# Fitting a nanobody to a FimD/PapC C-terminal domain

A surface of β-strands and loops that mixes small hydrophobic patches with hydroxyl and acidic groups poses a chemical problem: a binder must cover the nonpolar atoms while replacing the hydrogen bonds that their neighbours make with water. Here the surface belongs to a FimD/PapC C-terminal domain-containing protein from *Escherichia coli*.

Target: VNVGNKAIITLIQKNGEPVQFGSVVTLDSENSINSSIVADQGQVYMSGLPEEDTLIAQWGEEASQKCKTNYKLQNKTAKFSELTLQCQ

Starting nanobody: QVQLVESGGGLVQAGGSLRLSCAASGFTISDHYGWWYRQAPGKEREWVAAINPSGEPTWYADSVKGRFTISRDNAKNTVYLQMNSLKPEDTAVYYCNVLRILRGHRLKYYWGQGTQVTVSA

Predicted structure:
């Protein structure tokens, strides 16, 4: 059983706007697809997170329709983290 | 011969219900996210609901939470949208799409042609 970290992550684009509703978020690591969908205001719920990775958010097939951000979870005692990250 | 076809739209009175179906042929959707969008005349396309390949979790726009339910039956290769407590502002063409995540984080989308839903006051 793979019990990873959980987080609500707010993704904000370089222009200050939230990453749009319906964007697909994946992790850069190759082991398995850990993915979710961005809800309102750039928020995405993720589970099974390693302590550190790169998030890739995508809203289309073109290179200009995606952004990336690194995250690192700091609080080892919480089962659940909240983060706001700039996605570039 | 890959197709994604919506059905189940129609005319309904406010407060009524409709169930939309989105059936795939020529490919299997069990590893695809399922999505519903809608577009009313003169408006931008609005995101409605999404469902994970496994059936959970699901996602909803605030405007439809508590009234609409997205579901899937992978054995029938179909995604559904149950729409309850319909309002005139739900009037739109409803589009289905399905999405697979490929290696290298590339996305492959398939789109339906849409089905009209009209809700009378």
């Amino acid at each position: 059983v793979n019990v990873g970290n959980k987080a609500i992550i707010t993704l904000i684009q370089k222009n200050g706007e939230p990453v749009q509703f319906g964007s697909v978020v994946t992790l850069d690591s190759e082991n398995s697809i850990n993915s979710s969908i961005v809800a309102d205001q750039g928020q995405v719920y993720m589970s099974g997170l390693p302590e550190e990775d790169t998030l890739i958010a995508q809203w289309g097939e073109e290179a200009s329709q995606k952004c990336k951000t690194n995250y690192k979870l700091q609080n080892k005692t919480a089962k659940f983290s909240e983060l706001t990250l700039q996605c570039q | 011969q890959v197709q994604l076809v919506e059905s189940g739209g129609g005319l309904v009175q406010a407060g009524g219900s409709l169930r939309l179906s989105c059936a795939a042929s020529g490919f299997t959707i069990s590893d695809h996210y399922g999505w519903w969008y809608r577009q009313a005349p003169g408006k931008e396309r609005e995101w409605v609901a999404a469902i994970n390949p496994s059936g959970e979790p699901t996602w909803y726009a605030d405007s439809v939470k508590g009234r609409f339910t997205i579901s899937r039956d992978n054995a029938k290769n179909t995604v559904y949208l149950q729409m309850n407590s319909l309002k005139p502002e739900d009037t739109a063409v409803y589009y289905c799409n399905v999405l697979r995540i490929l290696r290298g984080h590339r996305l492959k989308y398939y789109w339906g042609q849409g089905t009209q839903v009209t809700v009378s006051a």

All structures are computed, and every verdict on binding comes from those models rather than from measurement. Numbering is sequential along each chain, not by an antibody scheme. Residues belong to the binder unless assigned to the target. Each mutant is compared with the parent sequence, the best design so far, which changes only where stated.

## CDR2 and the CDR3 loop

The first mutant combines W59Y and Y109H. In CDR2, W59 lies against target S36 and I37 and hydrogen-bonds to the I37 backbone. In CDR3, Y109 covers target G60 and E61 and bonds to the E61 backbone. Predicted affinity declines from that of the parent sequence. No reliable pose emerges; the smaller rings may cover too little surface, but neither mutation can be singled out.

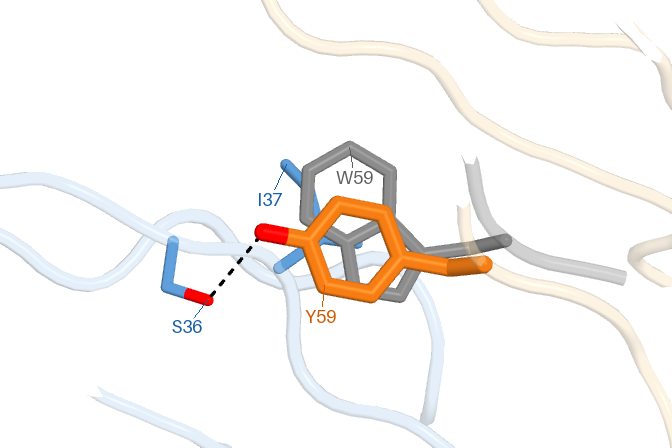
W59Y beside target S36 and I37, with the old side chain gray, the new one orange and target residues blue. The close-ups each come from a single predicted structure, whose polar contacts are dashed; only those that persist from model to model count as bonds in the text.

Next come R103G, at a position without steady contact, and Y109W, over target G60 and E61. This binder is predicted to outbind the parent sequence, and both mutations are kept. W109 also reaches target V24, while G103 brushes target N31, S32 and I33. The broader ring, a more flexible loop, or both may help.

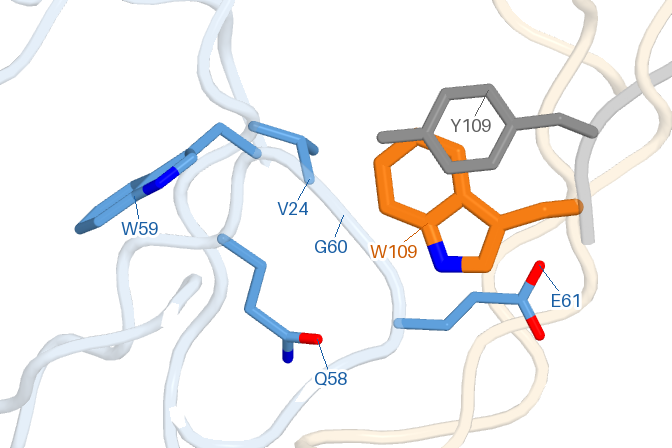
Y109W with target V24, Q58, W59, G60 and E61.

A50R replaces a CDR2 methyl group that just grazes target I37. In the prediction, this mutant looks like a large step backward. It has no dependable pose, suggesting that a long, charged side chain does not fit here.

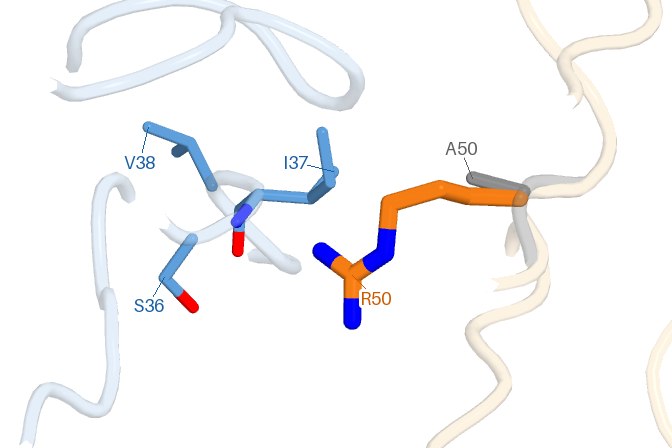
A50R, laid onto the parent's pose, with target S36, I37 and V38.

P57R changes a CDR2 proline that has no lasting target contact. Introducing it is expected to raise binding, and it joins the parent sequence. R57 hydrogen-bonds to target S36 and the Y45 backbone and rests against Y45. Its length probably brings hydrogen-bond donors to partners that proline cannot reach.

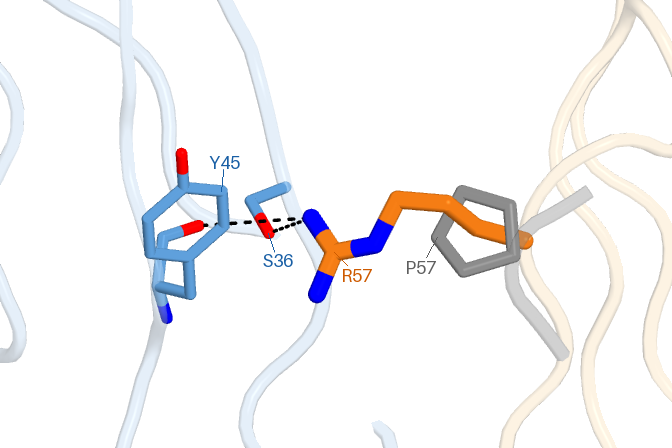
P57R with target S36 and Y45.

## The strand face and its edges

Y33V, W35H and G103N are made together. In CDR1, Y33 hydrogen-bonds to target S35 and touches I37, while W35 bonds to the target G22 backbone and covers target V24 and I37. G103 skims target S29 through I33. With these mutations, the modelled grip is far looser than the parent's. The pose is uncertain, though shrinking two central aromatic residues is a plausible cause.

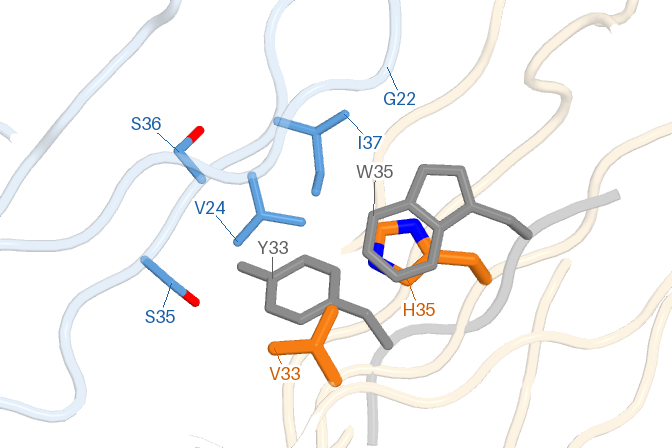
Y33V and W35H with target G22, V24, S35, S36 and I37.

R57L replaces the arginine at target S36 and Y45, and I101F changes a CDR3 residue lying against target T26 and I33. Computed affinity falls sharply. The model cannot place the binder with confidence; lost hydrogen bonds or crowding by phenylalanine could be responsible.

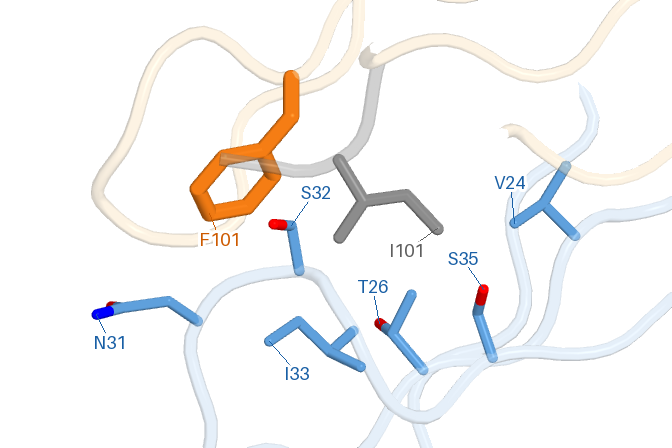
I101F with nearby target residues, including V24, T26 and I33.

The next mutant carries N52D, L99A and I101V. N52 has no regular partner, L99 touches target V24, and I101 touches target T26 and I33. This binder is predicted to outbind the parent sequence by a wide margin, and all three mutations are retained.

V101 keeps both contacts, whereas D52 and A99 make no steady ones. Elsewhere, framework residues W47, A61 and D62 gain contacts with target W59, F21 and D40, respectively. Smaller side chains may let the whole binder settle differently, but the individual contributions are unresolved.

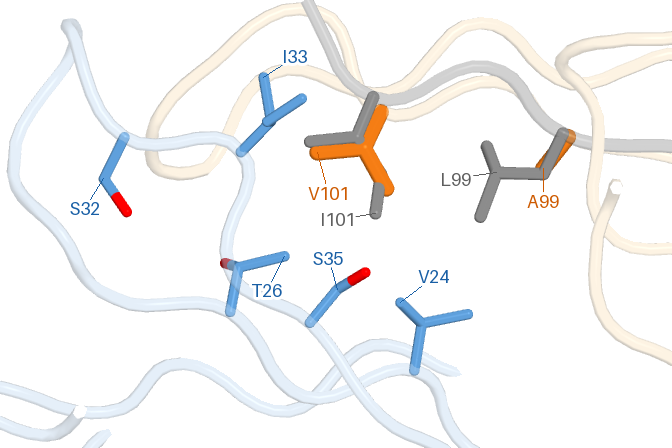
I101V and L99A with target V24, T26, S32, I33 and S35.

L102Q alters a leucine in glancing contact with target I33. The mutant looks neutral in the prediction, so L102 stays. Glutamine makes the same marginal contact, suggesting that this side chain contributes little.

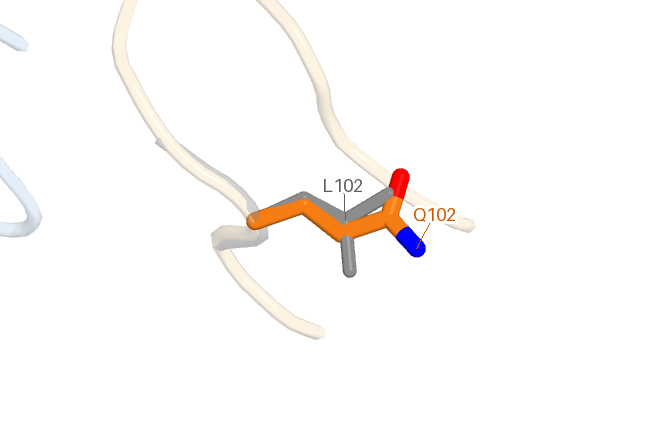
L102Q, with no target residue near enough to be drawn.

W59I replaces the indole that now covers target F21, I37 and A39 and bonds to the I37 backbone. Introducing it is expected to lower binding greatly. Isoleucine touches all three residues but loses the hydrogen bond, and the newly gained framework contacts disappear. Hydrophobicity alone seems insufficient.

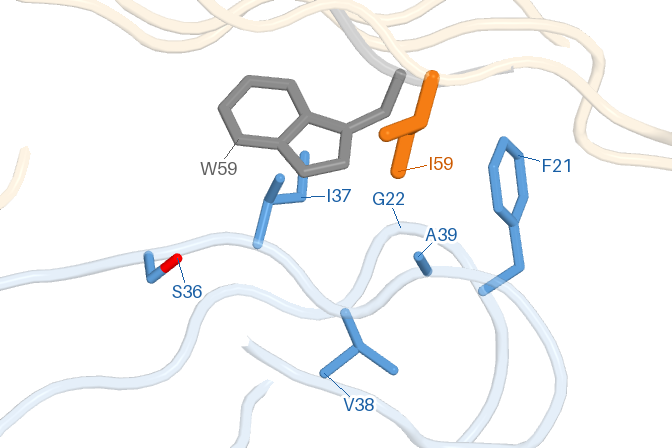
W59I with target residues including F21, I37 and A39.

## CDR3 and the neighbouring aromatic residues

L107F changes a leucine resting on target V24 and Q58. Once it is made, the binder is predicted to grip far more loosely than the parent sequence. F107 keeps both partners and adds target T26, while W109 loses target W59. The ring may displace its neighbour, although the contacts do not readily explain so large a decline.

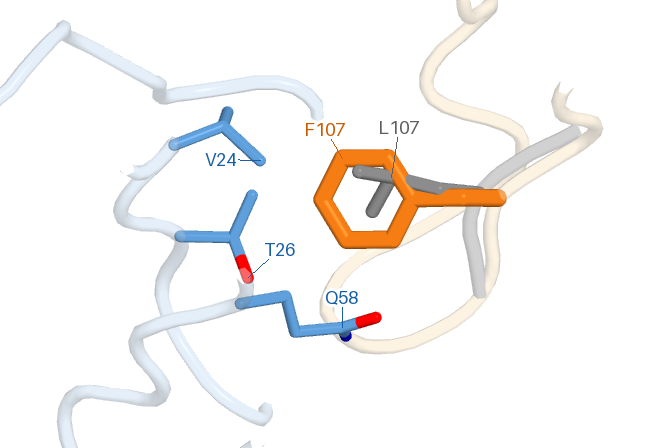
L107F with target V24, T26 and Q58.

A50F enlarges the alanine near target I37, while W109V replaces the ring spanning target W59, G60 and E61. Predicted affinity drops far below the parent's. No trustworthy pose results. Crowding at position 50 would agree with A50R, and lost coverage at 109 may also contribute.

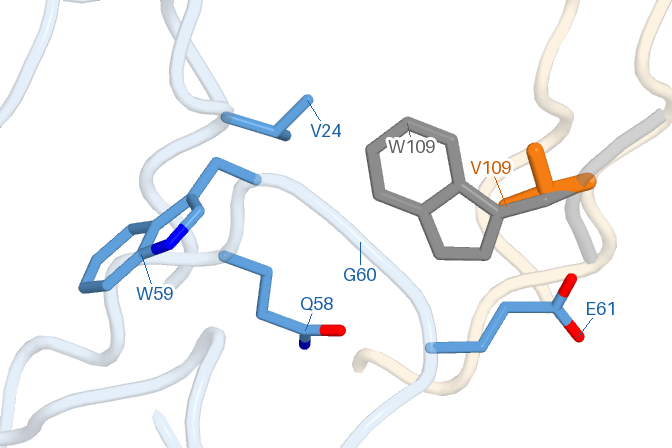
W109V, laid onto the parent's pose, with target V24, Q58, W59, G60 and E61.

V101I, G104N and W109Y all fall in CDR3. V101 meets target T26 and I33, the G104 backbone hydrogen-bonds to target T26, S29 and S32, and W109 covers target W59 through E61. This binder is computed to underperform the parent sequence.

I101 shifts to target V24 and T26, and N104 has no steady contact. Y109 loses target W59 but bonds to the E61 backbone. Glycine permits close approach and unusual backbone angles, so its loss is one plausible cause.

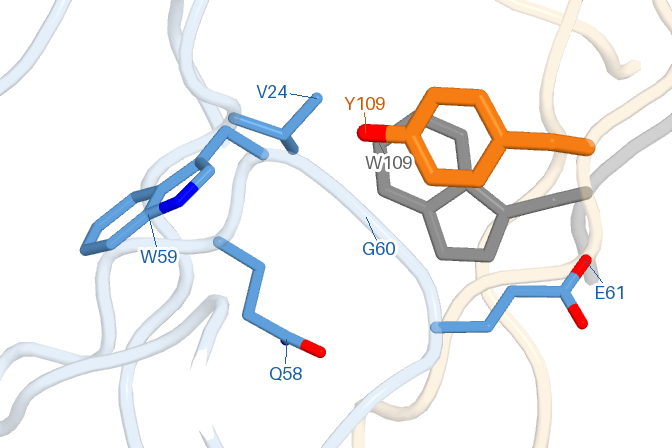
W109Y with target V24, Q58, W59, G60 and E61.

W59N puts an amide in place of the indole at target F21, I37 and A39. Introducing it is predicted to weaken binding severely. N59 retains target F21 and A39 but neither touches nor bonds to I37. Together with W59I, this suggests that the position needs both a broad surface and a well-placed donor.

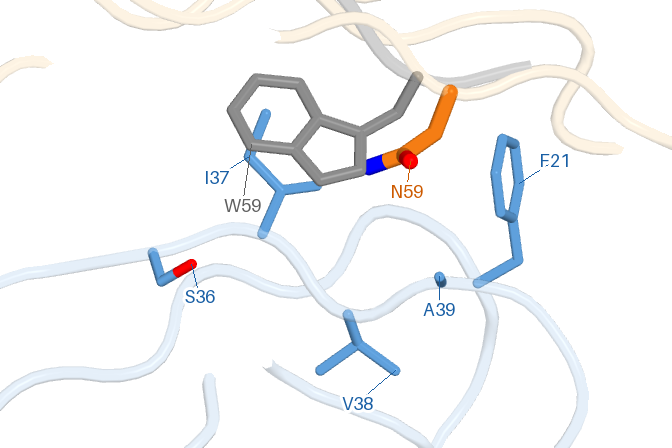
W59N with target F21, S36, I37, V38 and A39.

Another mutant combines W35K, V101S and L102Y. W35 covers target V24 and I37 and bonds to G22, V101 meets target T26 and I33, and L102 grazes that same isoleucine. After these mutations, the expected grip is much looser. K35 preserves the bond to the target G22 backbone but not the packing, S101 makes only faint contact, and Y102 has no steady partner. Lost nonpolar burial is a likely reason.

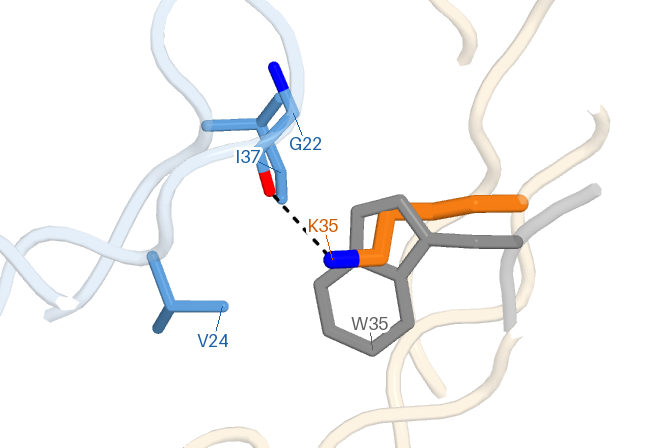
W35K with target G22, V24 and I37.

G104P changes the glycine bonded to target T26, S29 and S32, and L107Y the leucine on target V24 and Q58. Modelled affinity shows a steep decline. P104 lies against target L27, D28 and I56 without the former bonds, while Y107 bonds to target Q58 but leaves V24. Proline's rigidity and missing backbone NH may matter, as may a ring at 107, given L107F.

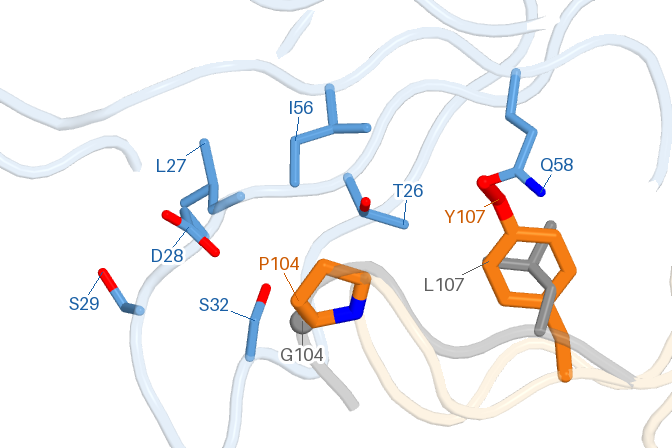
G104P and L107Y with target T26, L27, D28, S29, S32, I56 and Q58.

Y33F removes the hydroxyl from a tyrosine bonded to target S35, and L102T changes the leucine skimming target I33. This binder is predicted to underperform the parent sequence. F33 still covers target S35 and I37 but loses the hydrogen bond, and T102 has no steady contact. G104 also loses its bonds to target T26 and S29, so either mutation could contribute.

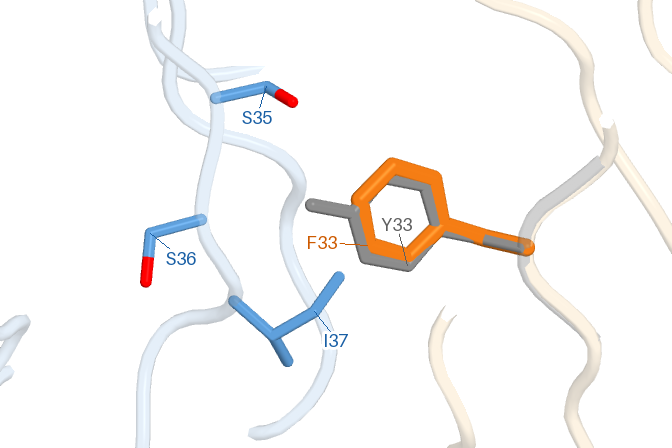
Y33F with target S35, S36 and I37.

## The whole interface

The best design carries N52D, P57R, L99A, I101V, R103G and Y109W. Its interface is modelled with confidence, and it is predicted to bind far better than the starting nanobody.

Final sequence: QVQLVESGGGLVQAGGSLRLSCAASGFTISDHYGWWYRQAPGKEREWVAAIDPSGERTWYADSVKGRFTISRDNAKNTVYLQMNSLKPEDTAVYYCNVARVLGGHRLKWYWGQGTQVTVSA

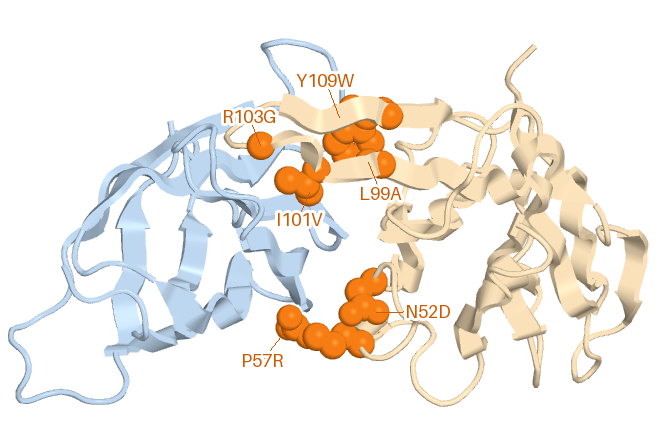
The final complex, with the target pale blue, the binder pale orange and side chains that differ from the start as orange spheres.

The predictions favor aromatic side chains that both pack and hydrogen-bond around target I37. The evidence is clearest for W59; support for Y33 and W35 comes from combined mutations. Around them, W47 and A61 cover target F21, a long donor such as R57 reaches target S36, and K65 forms a salt bridge with target D40.

In CDR3, the favored design has a compact hydrophobic residue at 101, glycine at 104 for backbone bonding, leucine at 107, and tryptophan at 109 across target W59 through E61. Position 102 tolerates glutamine. The predictions argue against bulk at 50, rings at 107, replacing G104, and shrinking the central aromatic residues.